Client: How does a nanobody hold a site made mostly of loops, where polar backbone and lysines lie beside aliphatic side chains? The target is an FAD-binding domain oxidoreductase from Leptospira, possibly just one domain of it.

Target: MTKFSKRAEIKNICKKNGSVIITFVSKNGPLNFLGGQYIILNSGLKTKDGKEIKRAYSIFSSDAQQEEFQICIQPVKGGIISNHIPNLAIGSELEFSGPWGKFFENPNWPKKGKFF

Starting nanobody: QVQLVESGGGLVQAGGSLRLSCGASGTIDNIYVTGWYRQASGKQRELVASIISNGSTYYADSVKGRFTISRDNAKNTVYLQMNSLKPEDTAVYYCKAFLESRGRPGHYWGQGTQVTVSS

Predicted starting complex, target first:
């Protein structure tokens, strides 16, 4: 059965300059994203009335790699997701959807990688 | 205001079972994560098991297959069923929760309950 929800496994968590870089392995095969696209991550957290807590993240890594992808989490005071996801164990699985968004190509920008 | 209270600790013979409870009281909007940590004498506190509000669980390798974490949302209570206990499981067991109270998310600890497993 094909589902819209995809699963990713946390491979690595790296802190740099107050940001947290999470590396995921896609469990549903290659993601097939292009630069400038984003995912919607289901944090696994719910409110008591059952609302899922989800957030969009730009794909931080180069689209030259499609089996793994990275997101960048900026911790904020009082943030729910930013105070939860970085504390998960390596090997934890999360649901996500994507890739979403239109990709952007500009002749004056690098063909692969992040856009400004 | 928000309190986590552990119960169910005690002395048990090796191979026995105990069930720990962690009850949360006070003004609680949402409970996001509850976990059990333990600290043996002279050692660092370690995560034993956790449960996320979507029902996903985590277990340390040392307790997999012997310990089960579960939740009763109606009572704001999380349980740790500990079976096939070993002397190495002797520790103070602490409950920790990531929860929201009065619109403010935060981390809370209980005061701990002693578990002693005799050989």
């Amino acid at each position: 059965m094909t589902k819209f929800s995809k699963r990713a496994e946390i491979k690595n968590i790296c802190k740099k300059n107050g940001s947290v870089i999470i590396t995921f392995v896609s469990k549903n095969g290659p993601l097939n994203f292009l630069g400038g696209q984003y995912i919607i991550l289901n944090s696994g957290l719910k409110t008591k009335d059952g609302k899922e807590i989800k957030r969009a993240y730009s794909i931080f890594s180069s689209d030259a790699q499609q089996e793994e992808f990275q997101i960048c989490i900026q911790p904020v005071k009082g943030g729910i997701i930013s105070n939860h996801i970085p504390n998960l164990a390596i090997g934890s699985e999360l649901e996500f959807s994507g890739p979403w968004g239109k990709f952007f190509e500009n002749p004056n920008w690098p063909k692969k990688g992040k856009f400004f | 205001q928000v309190q986590l209270v552990e119960s169910g600790g005690g002395l048990v013979q090796a191979g026995g079972s105990l069930r720990l409870s962690c009850g949360a009281s006070g003004t609680i909007d949402n409970i996001y994560v509850t976990g059990w940590y333990r600290q043996a004498s002279g050692k660092q506190r370690e995560l034993v098991a956790s449960i996320i509000s979507n029902g996903s669980t985590y277990y340390a390798d040392s307790v997999k297959g012997r310990f089960t974490i579960s939740r009763d949302n109606a009572k704001n209570t999380v349980y740790l069923q500990m079976n096939s206990l070993k002397p190495e499981d002797t520790a103070v067991y602490y409950c920790k929760a990531f929860l929201e109270s009065r619109g403010r998310p935060g981390h809370y600890w209980g005061q701990g309950t002693q578990v002693t497993v005799s050989s």

Consultant: It must cover nonpolar surface without stranding polar groups away from water. All structures and outcomes here are computed predictions, not assay results. Numbering runs sequentially along each chain rather than by an antibody scheme, and the parent is the best design so far.

Client: What about N54F with E100L? In the binder's CDR2, Asn54 rests against target Gly44 and Lys46, with a backbone-to-backbone hydrogen bond to Gly44. Glu100 in CDR3 grazes target Ile80.

Consultant: The design ranks far worse than the parent and has no reliable placement. A phenyl ring may be too bulky beside that loop, but the two mutations cannot be separated.

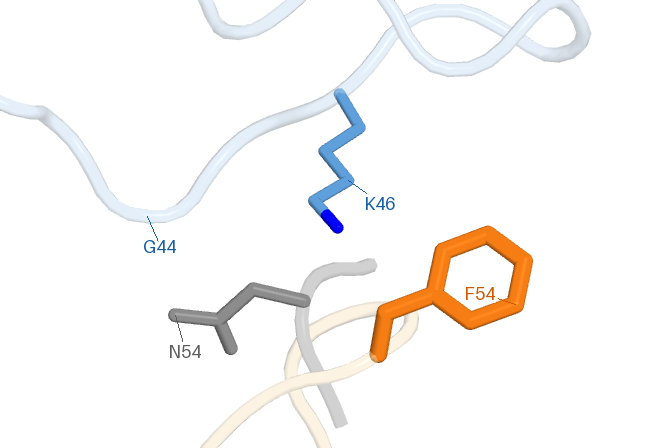
N54F laid onto the parent's pose, with the old side chain gray, the new one orange, and target Gly44 and Lys46 blue. Here and below, any dashes link polar atoms that lie close in one sampled model; the text follows the consensus of the predictions, so the two can differ.

Client: And Y32W? Tyr32 in CDR1 lies against target Leu45, Lys46, Ile53 and Ile80.

Consultant: This is a better predicted binder and becomes the parent. Trp32 keeps those contacts and adds target Thr47. The larger indole probably covers this mostly nonpolar patch more fully.

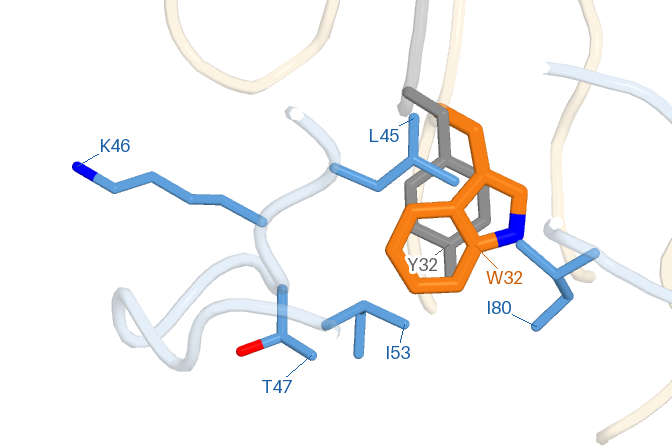
Y32W with target Leu45, Lys46, Thr47, Ile53 and Ile80.

Client: How about N54R with Y58L, both in CDR2? Asn54 meets target Gly44 and Lys46, while Tyr58 touches target Ala89.

Consultant: It scores far below the parent. The complex is too uncertain to read contacts from. Arginine might be repelled by the target's nearby lysines, though losing the ring at binder position 58 could also matter.

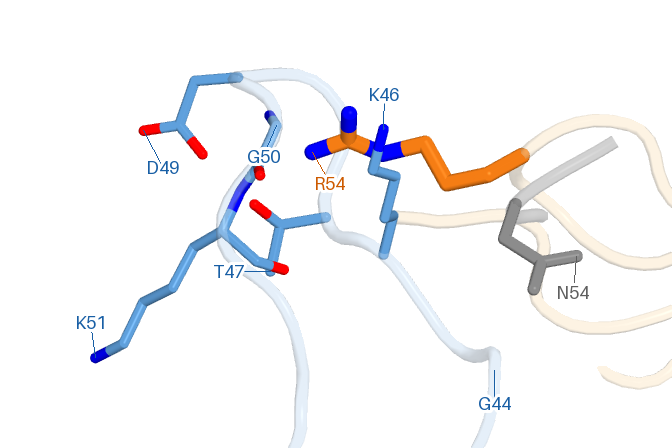
N54R laid onto the parent's pose, near target Gly44, Lys46, Asp49 and Lys51.

Client: What does N54D alone do at that contact with target Gly44 and Lys46?

Consultant: It underperforms the parent in silico. Asp54 retains the backbone hydrogen bond and both neighbours, so contacts don't explain the result. Partly shielding a carboxylate from water may be costly, even near a lysine.

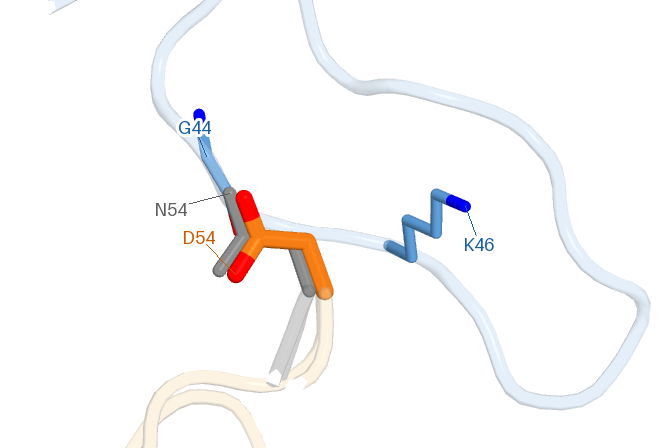
N54D beside target Gly44 and Lys46.

Client: Ile52 in CDR2 sits against target Gly44 and His84. What happens with I52Y?

Consultant: That ranks worse. Tyr52 keeps target His84 and trades Gly44 for Leu88. Binder Asn30 loses target Thr47, binder Ser53 stops nestling against target Lys46, and a backbone hydrogen bond to target Lys48 passes from binder Ile28 to Asp29. The ring seems to displace the surrounding loops.

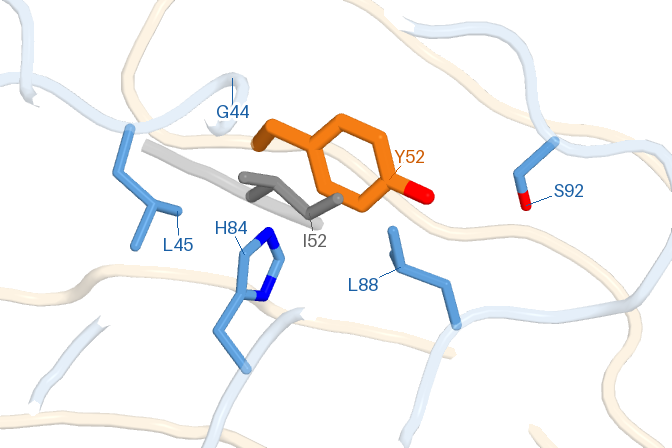
I52Y with target Gly44, His84 and Leu88.

Client: And W32F? Binder Trp32 spans target Leu45, Lys46, Thr47, Ile53 and Ile80.

Consultant: The result is a poorer predicted binder. Phe32 holds the target's leucine and isoleucines but loses Lys46 and Thr47, suggesting that the smaller ring covers too little.

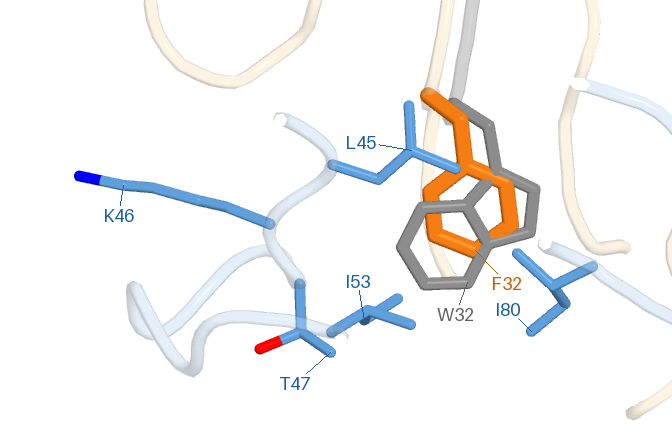
W32F with target Leu45, Lys46, Thr47, Ile53 and Ile80.

Client: What about N30Y? Asn30 in CDR1 touches target Thr47 and hydrogen-bonds to the backbone of target Lys48.

Consultant: It ranks far worse, and no dependable binding geometry emerges. Tyrosine probably cannot reproduce the short amide's hydrogen bond in that space.

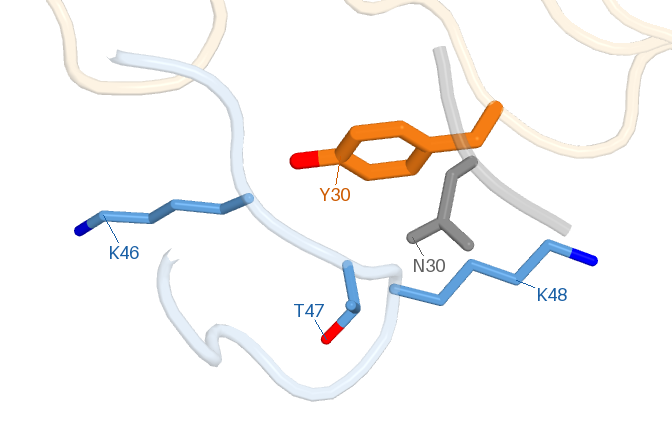
N30Y near target Lys46, Thr47 and Lys48.

Client: And N30Q, lengthening that amide beside target Thr47 and Lys48?

Consultant: This scores below the parent. Gln30 keeps both interactions and adds a hydrogen bond to the backbone of target Lys46. Binder Asp29 gains a backbone bond to target Lys48, and binder Ile52 reaches target Leu45. These gains don't explain the decline; ordering a more flexible side chain may offset them.

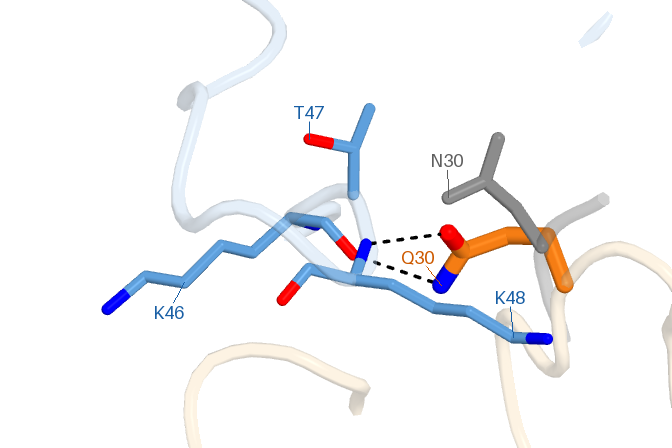
N30Q near target Lys46, Thr47 and Lys48.

Client: How does I52L fare, where binder Ile52 meets target Gly44 and His84?

Consultant: It outperforms the parent in silico and is carried forward alongside Y32W. Leu52 has the same partners, while Phe98 in CDR3 gains contact with target His84. Moving the branch point may let the surfaces settle together without extra bulk.

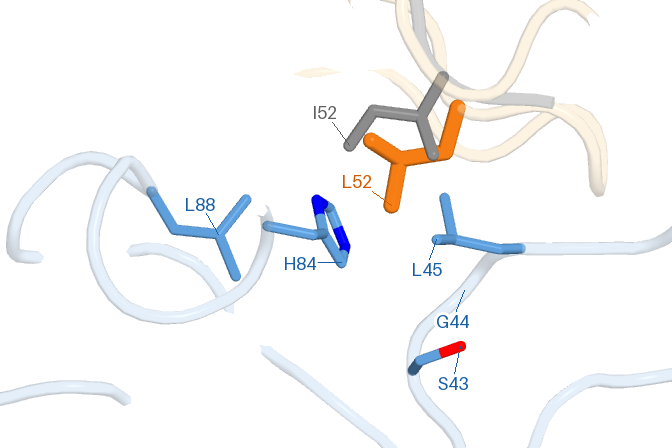
I52L with target Gly44, Leu45, His84 and Leu88.

Client: What of S53D with Y58K? Ser53 in CDR2 touches target Lys46 and hydrogen-bonds to its backbone; binder Tyr58 contacts target Ala89.

Consultant: The pair gives a far poorer predicted binder, with no trustworthy placement. Aspartate cannot donate a hydrogen bond as serine's hydroxyl can, which may matter, but Y58K could contribute too.

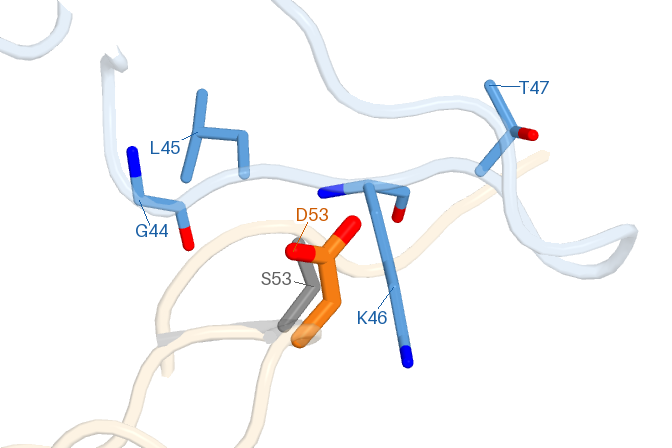
S53D laid onto the parent's pose, near target Gly44, Leu45, Lys46 and Thr47.

Client: And L52F? Binder Leu52 lies against target Gly44 and His84.

Consultant: That scores far below the parent. Phe52 adds target Leu88, and binder Glu100 settles against target Ile80. However, CDR1 loses the contacts from Asn30 to target Thr47 and from Trp32 to target Lys46. As with tyrosine, a ring here appears to disturb the neighbouring loop.

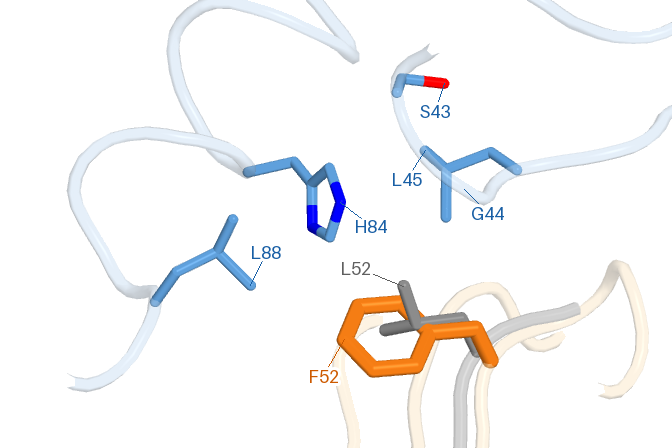
L52F with target Gly44, His84 and Leu88.

Client: What about I28S with S53G? The backbone of Ile28 in CDR1 bonds to target Lys48, while binder Ser53 touches target Lys46 and bonds to its backbone.

Consultant: The design underperforms greatly in silico, and its position on the target is unresolved. Glycine removes the hydroxyl and may loosen CDR2, although I28S may share the blame.

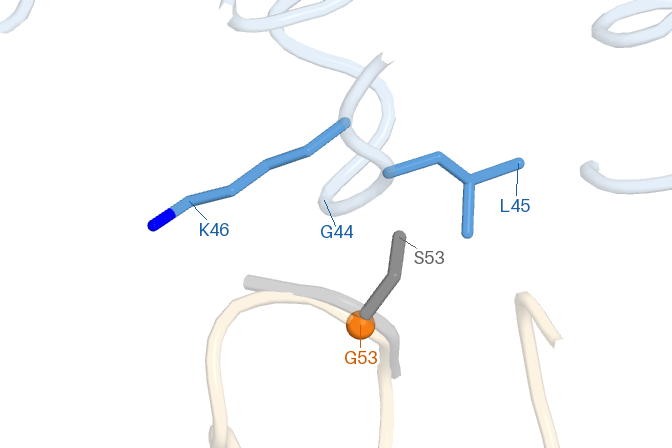
S53G near target Gly44, Leu45 and Lys46.

Client: How about W32V, replacing the indole that covers target Leu45, Lys46, Thr47, Ile53 and Ile80?

Consultant: It ranks far worse, with no credible arrangement of the complex. Valine is hydrophobic but presumably too short to span the patch.

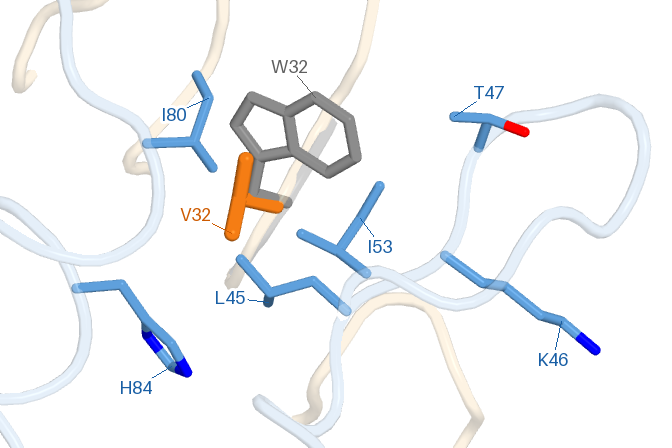
W32V laid onto the parent's pose, near target Leu45, Ile53 and Ile80.

Client: And W32I, against the same patch?

Consultant: This is also a far poorer predicted binder than the parent, and its contacts are uncertain. One more carbon than valine apparently cannot replace a broad, flat ring.

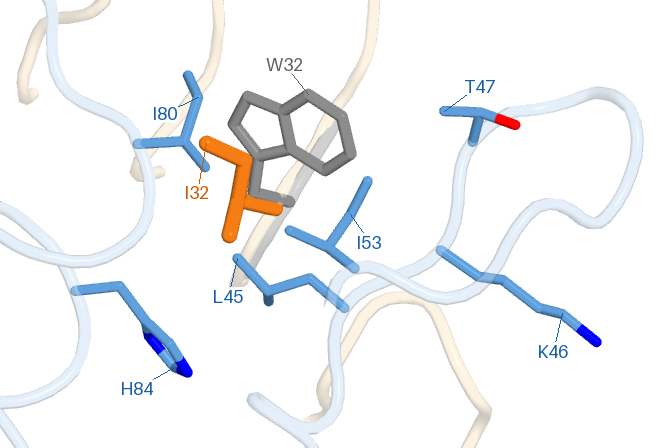
W32I laid onto the parent's pose, near target Leu45, Ile53 and Ile80.

Client: Suppose I28W accompanies W32V. Binder Ile28 bonds through its backbone to target Lys48, and Trp32 covers the patch around target Leu45.

Consultant: The design scores far below the parent and cannot be placed reliably. Tryptophan elsewhere in CDR1 does not appear to compensate for W32V.

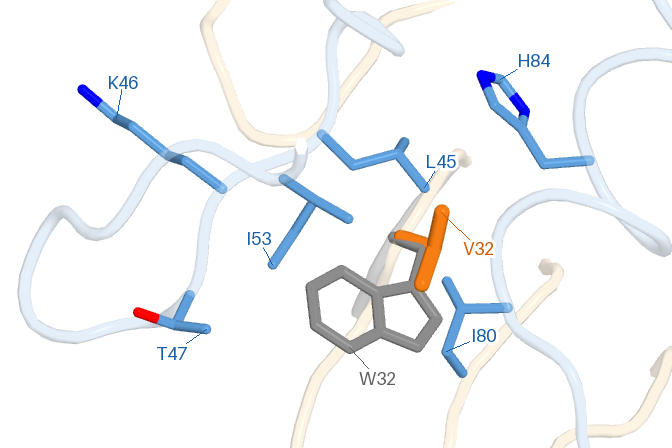
W32V from this pair, laid onto the parent's pose near target Leu45, Ile53 and Ile80.

Client: And I28W with W32D, starting from those same contacts?

Consultant: It underperforms by a wide margin in silico, leaving the interface undefined. A carboxylate probably suits the aliphatic patch poorly. The effect of I28W alone remains unknown.

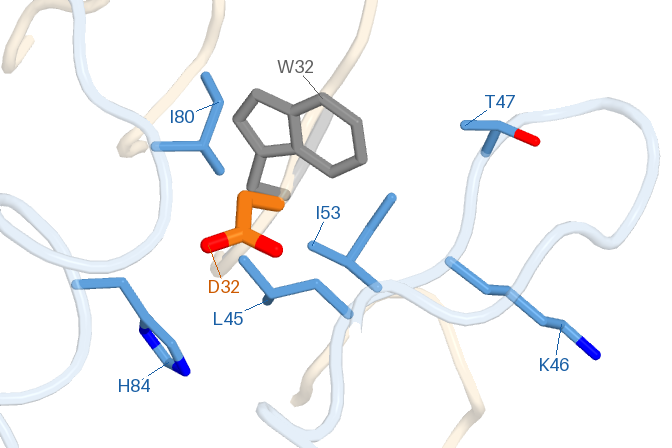
W32D laid onto the parent's pose, near target Leu45, Ile53 and Ile80.

Client: What about Y58F with H107F? Binder Tyr58 touches target Ala89, and His107 in CDR3 only brushes target Asn83 and Asn87.

Consultant: This ranks better, and both mutations join the parent. Phe58 contacts target Ala89, Gly91 and Ser92, while Phe107 rests on target Asn87. Binder Asn30 and Trp32 lose touch with target Thr47 and Lys46, respectively. Less polar rings may shed water more easily, but neither mutation can take the credit alone.

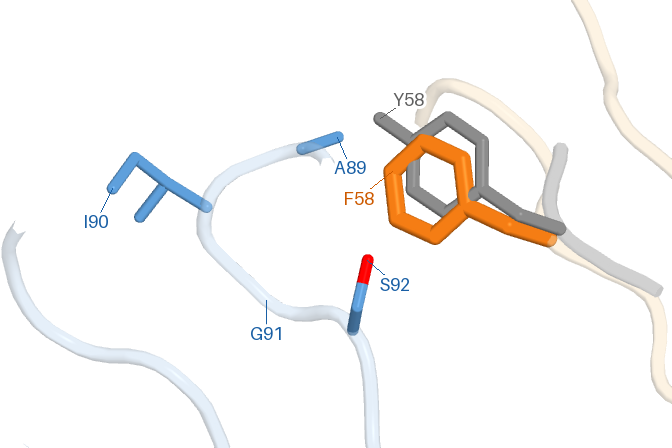
Y58F with target Ala89, Ile90, Gly91 and Ser92.

Client: And S53D by itself? Binder Ser53 still hydrogen-bonds to the backbone of target Lys46.

Consultant: It scores far below the parent, with no dependable docking arrangement. This mutation suffices for the drop, plausibly because a negative charge replaces a hydrogen-bond donor beside the target's backbone.

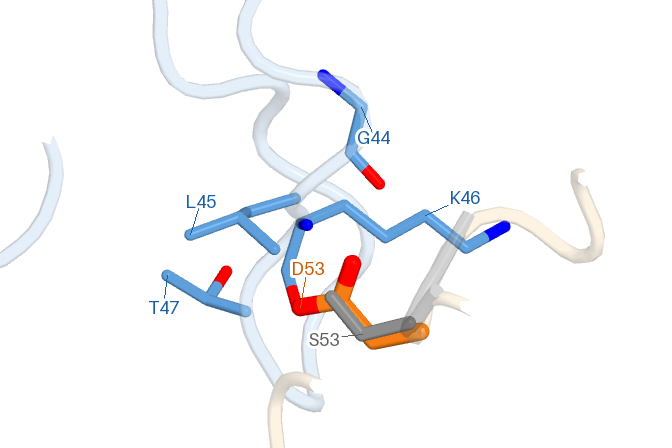
S53D alone, laid onto the parent's pose near target Gly44, Leu45, Lys46 and Thr47.

Client: What does D29H do? Asp29 in CDR1 bonds through its backbone to target Lys48.

Consultant: It ranks about level with the parent, which stays in place. His29 keeps the bond, presumably because a main-chain interaction depends little on this side chain.

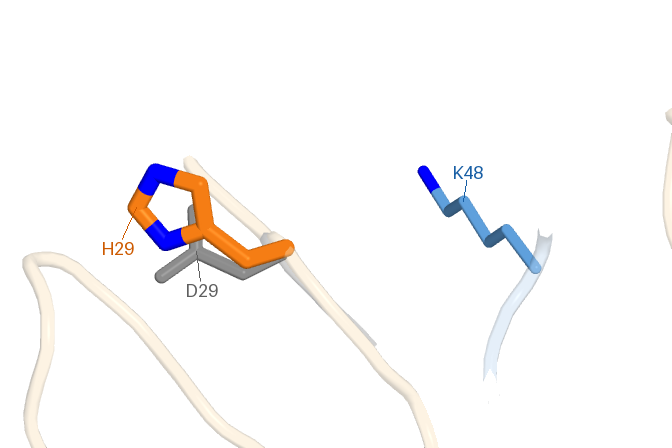
D29H beside target Lys48.

Client: Which design is best overall?

Consultant: The one carrying Y32W, I52L, Y58F and H107F. It ranks far better than the start, and its interface is predicted with confidence.

Final nanobody: QVQLVESGGGLVQAGGSLRLSCGASGTIDNIWVTGWYRQASGKQRELVASILSNGSTFYADSVKGRFTISRDNAKNTVYLQMNSLKPEDTAVYYCKAFLESRGRPGFYWGQGTQVTVSS

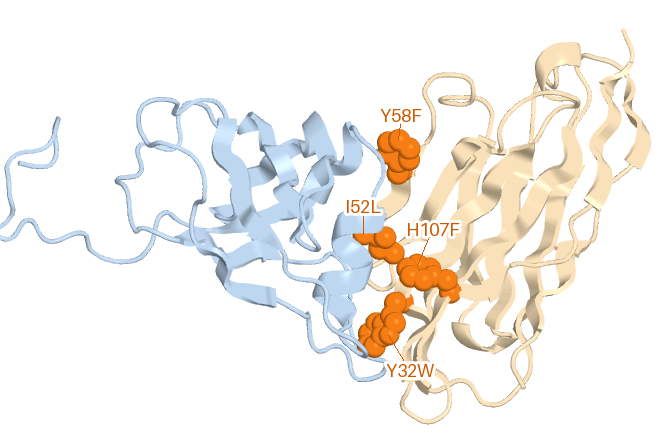
The final complex, with the target pale blue, the binder pale orange, and side chains that differ from the start as orange spheres.

Client: So what does this target want from a binder?

Consultant: The predictions favor a broad aromatic at binder position 32, preferably tryptophan, over target Leu45, Thr47, Ile53 and Ile80. At binder position 52 they favor leucine against target Gly44 and His84. Along the target's loop, they prefer the binder's short, neutral Asn30, Ser53 and Asn54, which bond to the backbone of target Lys48, Lys46 and Gly44, respectively.

Phenylalanines at binder positions 58 and 107 are favored as a pair. Binder Phe98 and Pro105 also cover target Ile80, though alternatives there are unexplored, as they are for binder Arg104, which lies near the like charge of target Lys77.

The predictions argue against smaller side chains at binder position 32, rings at 52, longer side chains at 30, and aspartate at 53 or 54. They also caution against chasing a new contact without checking what the neighbouring loops give up.